# Fitting a minibinder to a MerR-family regulator

The binder covers a largely helical surface on a putative MerR-family transcriptional regulator from Actinomycetes. A long target helix presents a hydrophobic stripe edged with charges, and a basic patch lies beside one end.

Target sequence: MQNSNFKIGEVVDQTGLSIPTLRHYDNVGLISPSGRSPGGFRLYSEADVRRVLLVRRMKPLGFTLDQMREFLEAAEILHSSDGVQDSDPAQQARSNAKATLADIREETRTRYEKLRKQIAYAEEFLDLVNTLAS

Starting binder, 75 residues: SPNITLTESQVNQLARLMAILLFIYNELKKNEDDPEARELAARAKKAIGRTYDLLKEAGFTDEEIKAMVYYYENQ

Predicted complex (target, then binder):
Amino acid sequence: MQNSNFKIGEVVDQTGLSIPTLRHYDNVGLISPSGRSPGGFRLYSEADVRRVLLVRRMKPLGFTLDQMREFLEAAEILHSSDGVQDSDPAQQARSNAKATLADIREETRTRYEKLRKQIAYAEEFLDLVNTLAS
Amino acid sequence: SPNITLTESQVNQLARLMAILLFIYNELKKNEDDPEARELAARAKKAIGRTYDLLKEAGFTDEEIKAMVYYYENQ
């Protein structure tokens, strides 16, 4: 990797999030840039971009900032402990983090399924109204 | 006169539906890299347009539609 420090515009290009959204995440302490340029511009690391990508999908599904923090903490435990497998505390932390990610993955699936049903209901109702009104 | 006639119940259901679809669409459109979010956002957007077209054909103005949708957004 030639450049591991990204300006906010480059993060927009990689993630599809707006500059105001990225600034908001920094302001509320969800995802803060790892560094600053000498001119004070935000500099995001690859790990910061990974964190943005991880939570990008959660906000539209109605997850809270606290749930997003929990998810990011679990993901960090699994990423940072990948080479630490002989310690009982590290094994317990990895187990807890895996359980957290599994719970969030299942909740994500459930929330998508609810949205799919709401849209399907709307489509069926619109088909019915079109038939009766025509 | 309107091009179609809708019952009061149908109008209320359409306005409520539009409020729900707008919320769903606005929440999903920022994650269109996900194929499932992209599919659902596109379907919601199309259903919003269909709902709007029906209300317009029934004779409602843009301001009336906005007011009805706003009512259901605050339920």

The binder's first two helices follow the stripe from target Y112 to A133, while their connecting loop approaches the patch around target R56 and R57. All structures and effects on binding are computational judgments drawn from predicted interfaces, not measurements. Each variant is built on the current lead, initially the starting binder.

## 1. Q13->M/E27->N

Incorporating Q13->M/E27->N is predicted to boost affinity. Both first-helix positions keep their target partners, F125 for position 13 and P60 for position 27. Methionine may suit the aromatic ring better than glutamine does, but neither substitution is tested alone. This variant becomes the current lead.

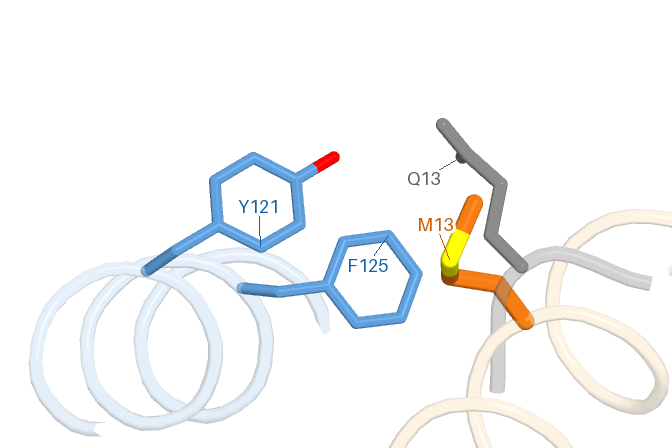
Q13->M beside target Y121 and F125, with the old side chain gray, the new one orange and target residues blue. Dashes in these pictures mark polar contacts in a single prediction; only those that persist from model to model count as bonds in the text.

## 2. Q10->M/L21->Q

Once Q10->M/L21->Q is introduced, predicted binding is neither tighter nor weaker. Binder M10 settles against target L132, which glutamine only grazed. Binder Q21 retains leucine's contacts with target I119 and A122 and hydrogen-bonds to the Q118 backbone, perhaps just repaying the cost of burying an amide. The lead stands.

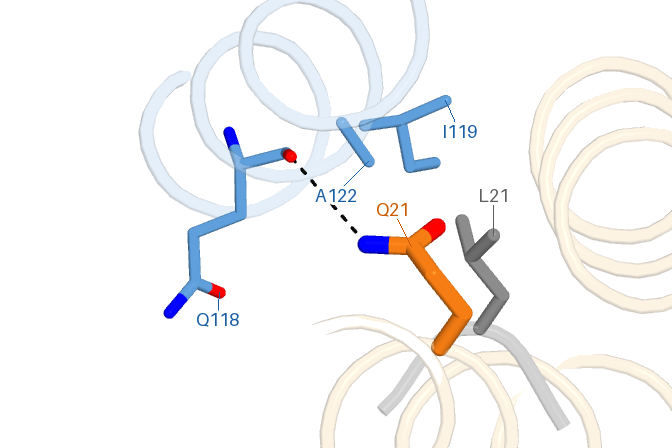
L21->Q beside target Q118, I119 and A122.

## 3. L14->I/L28->P

With the current lead as the baseline, L14->I/L28->P sharply lowers predicted affinity. The original leucines rest on target F125 and L115, respectively, but the variant cannot be placed reliably. Proline plausibly distorts the end of the first helix, although isoleucine may contribute.

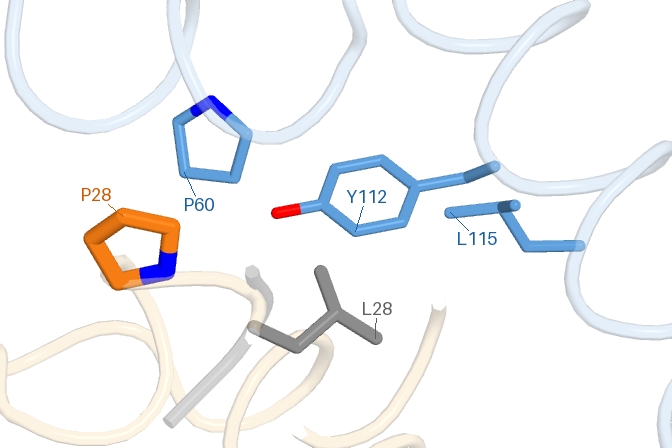
L28->P, overlaid on the earlier pose, near target P60, Y112 and L115.

## 4. R50->N/T51->R

Introducing R50->N/T51->R is expected to lower binding greatly. In the lead's second helix, R50 lies against target L126 and pairs with D127, while binder T51 skims target L126. No dependable arrangement emerges for the variant, so crowding by the new arginine is only a possible cause.

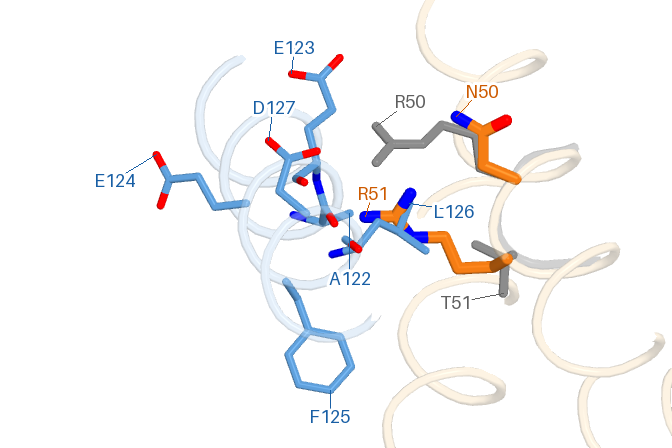
R50->N/T51->R, overlaid on the earlier pose, near target E123, L126 and D127.

## 5. E36->Q/R43->N

Relative to the current lead, E36->Q/R43->N makes a much poorer predicted binder. These second-helix substitutions remove salt bridges to target R116 and E123, respectively. Binder R50 picks up E123, but binder L21 and I24 lose contact with target I119, suggesting that the charges help align the hydrophobic face.

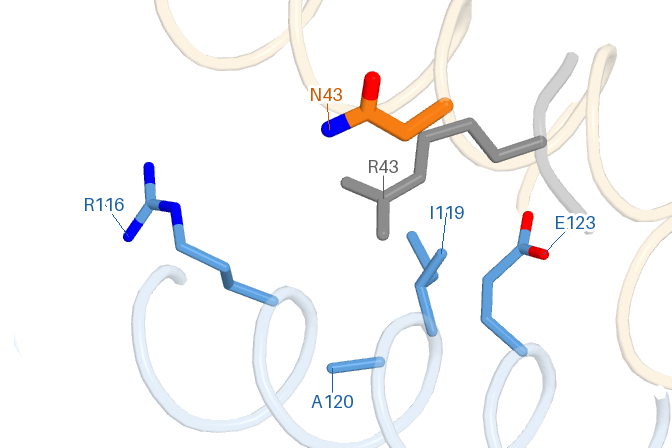
R43->N beside target R116, I119 and E123.

## 6. M13->E/L14->A

The modelled interface after M13->E/L14->A is plausibly as stable as before. Both positions still touch target F125, and binder E13 adds a hydrogen bond to target Y121, which may offset the reduced hydrophobic bulk. Neither substitution is kept.

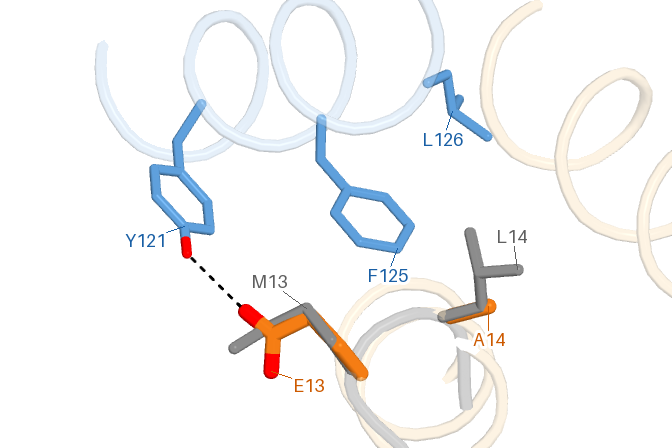
M13->E/L14->A beside target Y121, F125 and L126.

## 7. L17->A/A37->S

Incorporating L17->A/A37->S is predicted to reduce affinity. Binder L17 spans target Y121, A122 and F125, whereas alanine scarcely reaches A122. On the second helix, S37 hydrogen-bonds to target Y112 where alanine simply rested against it. Lost hydrophobic coverage is a likely, though unisolated, cause.

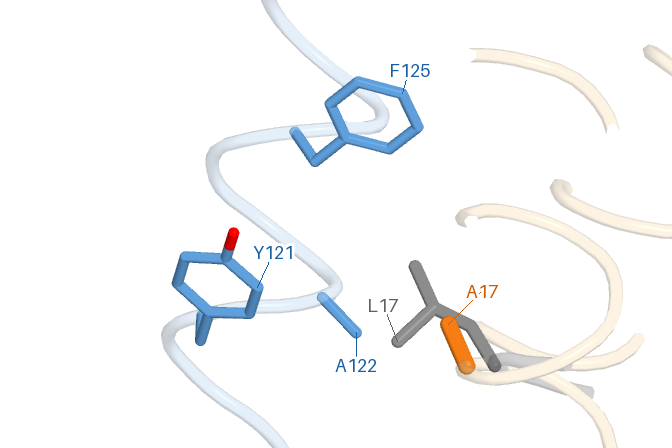
L17->A beside target Y121, A122 and F125.

## 8. N27->E/A37->Y

Once N27->E/A37->Y is introduced, the design becomes a tighter predicted binder. Where alanine met only target Y112, tyrosine also reaches R57 and P60 and hydrogen-bonds to the R57 backbone, apparently bridging stripe and patch. The restored binder E27 adds contact with the positively charged target K59 and may share the credit. This variant becomes the current lead.

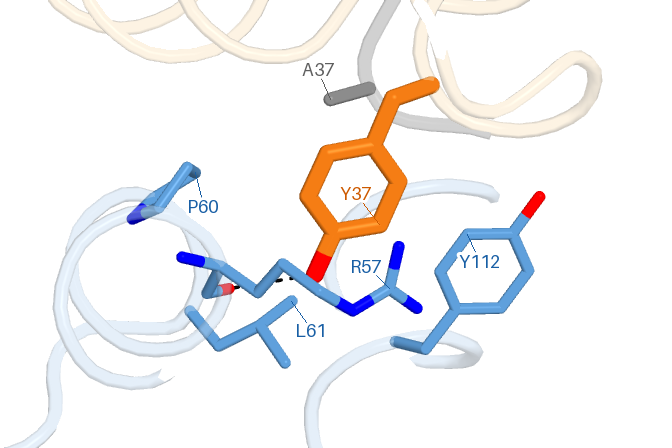
A37->Y among target R57, P60, L61 and Y112.

## 9. E27->Y/T51->F

Against the current lead, E27->Y/T51->F greatly lowers computed affinity. Binder Y27 leaves target K59 but reaches L115 and hydrogen-bonds to the L61 and G62 backbone. Binder F51 presses on target A122 and L126, where threonine hardly made contact. These added contacts do not explain the decline, though the bulky rings may disturb how the helices sit.

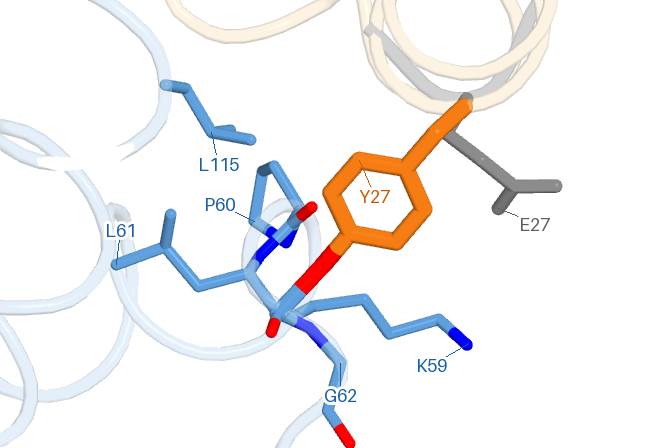
E27->Y near target K59, P60, L61 and G62, with the old binder overlaid on the new pose.

## 10. I20->V/L21->M

Introducing I20->V/L21->M is expected to leave binding intact. At binder position 20, valine only brushes target Q118, as isoleucine did. Binder M21 sits more fully against target I119 and A122 than leucine, without evident benefit. The lead is unchanged.

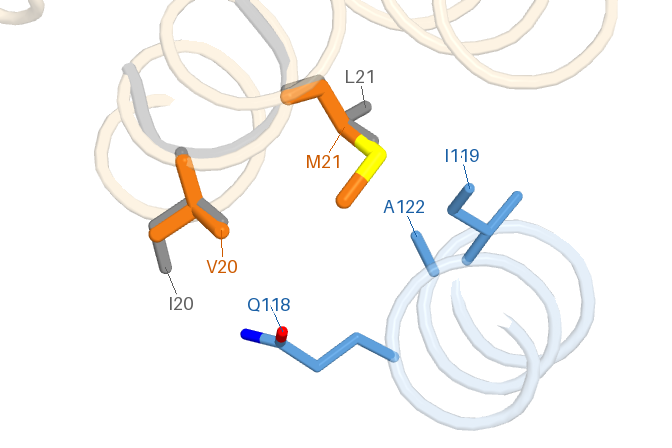
I20->V/L21->M beside target Q118, I119 and A122.

## 11. E36->Q/R50->L

Relative to the current lead, E36->Q/R50->L makes a roughly equivalent predicted binder. Binder position 36, already without its salt bridge in this lead, stays against target Y112. Binder L50 gives up the pairing with target D127 and most contact with L126, so arginine appears dispensable here. The lead is retained.

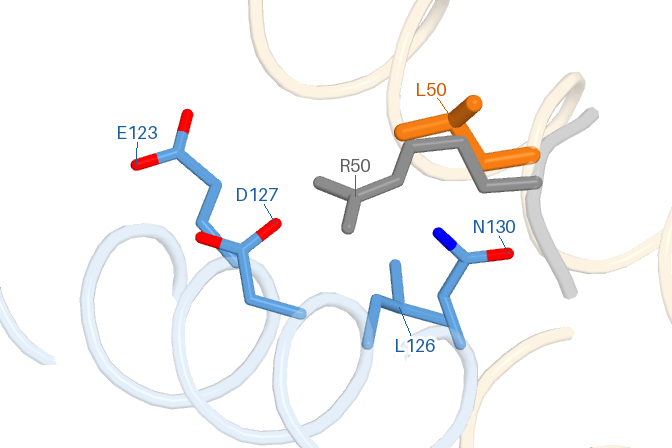
R50->L near target L126 and D127.

## 12. L28->I/R50->M

The modelled interface after L28->I/R50->M is plausibly less stable. Binder I28 keeps target P60 but loses L115, while binder M50 keeps target L126 but loses D127. Since variant 11 tolerates losing that salt bridge, suspicion falls on isoleucine's different branching.

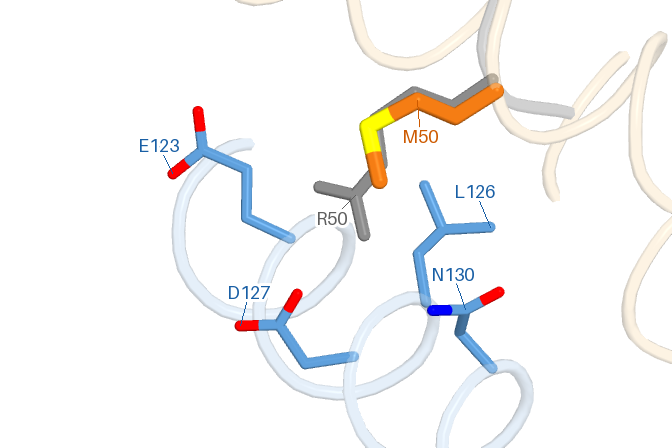
R50->M near target L126 and D127.

## 13. I24->V/Y37->A

Incorporating I24->V/Y37->A is predicted to reduce affinity severely. Binder V24 still meets target L115 and adds I119. Binder A37, however, forfeits target R57 and P60 and only grazes Y112, making removal of the tyrosine the likelier cause.

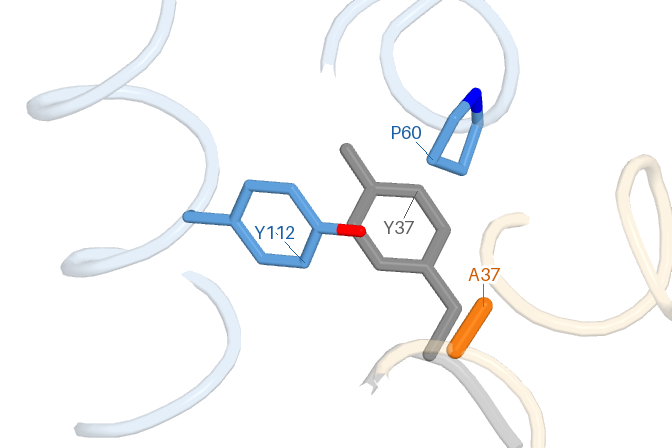
Y37->A near target P60 and Y112, with the old binder overlaid on the new pose.

## 14. Y37->V/R43->T

Once Y37->V/R43->T is introduced, predicted binding becomes far weaker. The variant has no trustworthy placement. Valine cannot reproduce tyrosine's hydrogen bond to target R57, nor threonine the salt bridge to target E123, and both beta-branched residues may also destabilize the second helix.

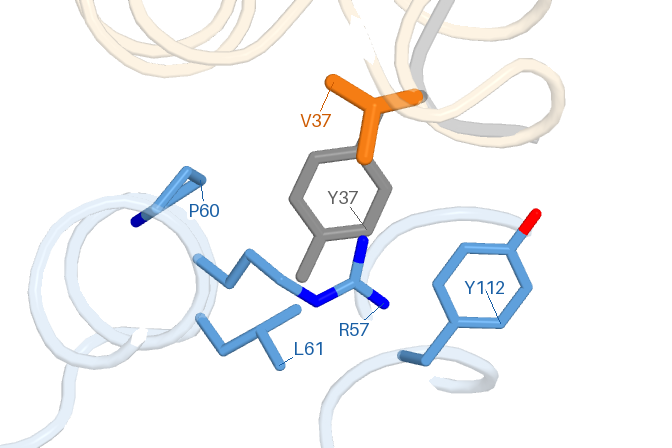
Y37->V, overlaid on the earlier pose, near target R57, P60, L61 and Y112.

## 15. Y37->A/T51->S

With the current lead as the baseline, Y37->A/T51->S steeply lowers expected affinity. Serine, like threonine, only skims target L126, whereas alanine again abandons target R57 and P60. A second large loss alongside a different, mild substitution strengthens the case for binder Y37.

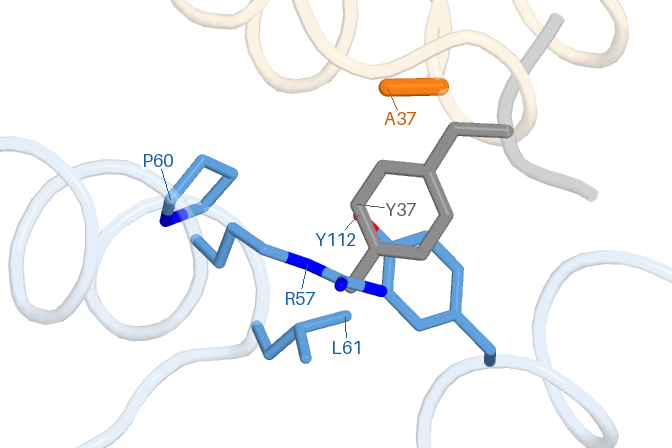
Y37->A near target R57, P60, L61 and Y112.

## 16. I20->F/F23->P

Introducing I20->F/F23->P is predicted to raise binding. Binder F20 lies against target Q118, which the smaller isoleucine hardly reached. Binder position 23 has no persistent target contact before or after. The ring's broader surface may help, or proline may reshape the first helix, and the effects cannot be separated. This variant becomes the current lead.

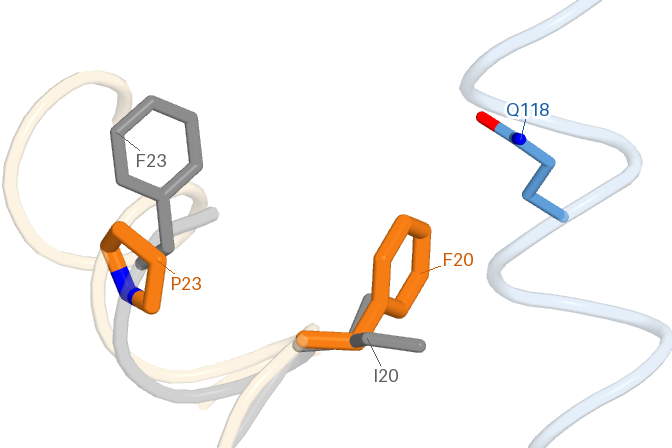
I20->F/F23->P shown with target Q118.

## 17. M18->F/N31->Y

Relative to the current lead, M18->F/N31->Y makes a poorer predicted binder. Binder Y31 keeps the hydrogen bond to the target R56 backbone but loses the one to its side chain, and binder K30 also releases R56. Compact asparagine may fit this polar corner better, although binder position 18, off the interface, could act through the fold.

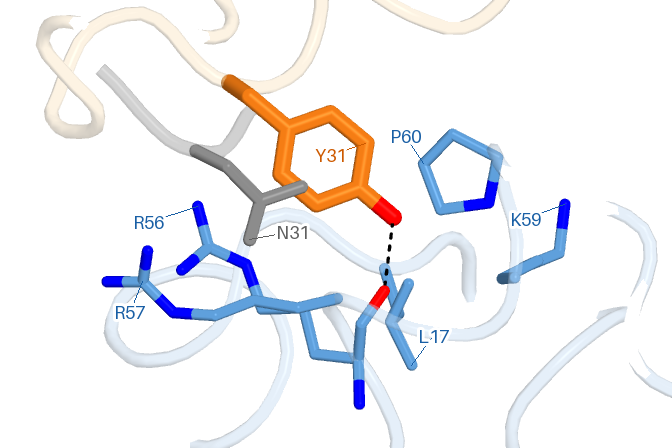
N31->Y near target R56, R57, K59 and P60.

## 18. E27->S/L40->P

The modelled interface after E27->S/L40->P is plausibly less stable. Binder S27 loses target K59. Binder L40 nestles among target Y112, L115, R116 and I119, a site that proline leaves largely unfilled while probably straining the second helix. The lead stands.

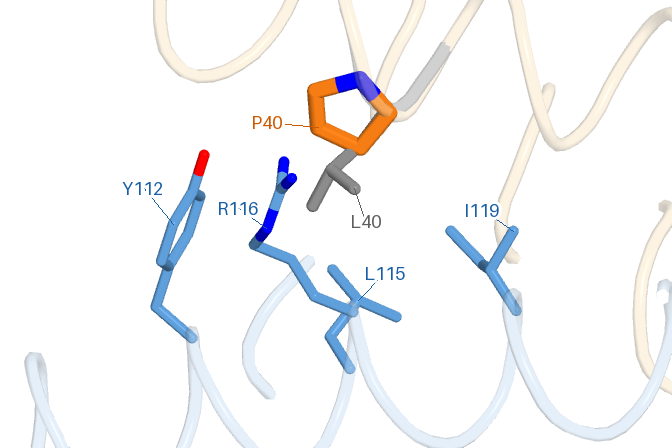
L40->P among target Y112, L115, R116 and I119.

## What the target wants from a binder

The best design is variant 16, predicted to bind far better than the start. It carries Q13->M/I20->F/F23->P/A37->Y, with position 27 returned to glutamate.

Final sequence: SPNITLTESQVNMLARLMAFLLPIYNELKKNEDDPEYRELAARAKKAIGRTYDLLKEAGFTDEEIKAMVYYYENQ

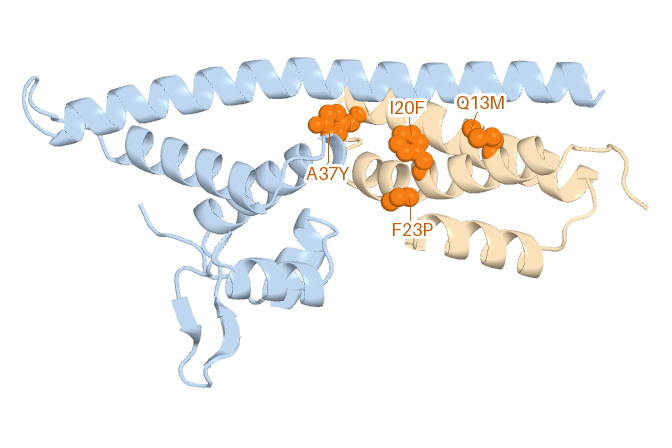
The final complex, with the target pale blue, the binder pale orange and side chains that differ from the start as orange spheres.

The predictions most consistently favor tyrosine at binder position 37, whose ring and hydroxyl link target Y112 to R57 and P60. Along the stripe, they favor leucines at binder positions 17, 28 and 40, facing target A122, L115 and I119, supported by methionine at 13 and phenylalanine at 20. At the edges they favor complementary polar groups: binder E27 beside target K59, binder N31 bonded to target R56, and binder R43 paired with target E123. Because the substitutions come in pairs, each preference is an inference.

Binder positions 10, 13, 14, 21 and 50 tolerate some variation. The predictions argue against shrinking binder residues 17, 37 or 43, adding bulk at 27, 31 or 51, and replacing the interface leucines at 28 and 40 with proline, even though proline is accommodated at 23, away from the target.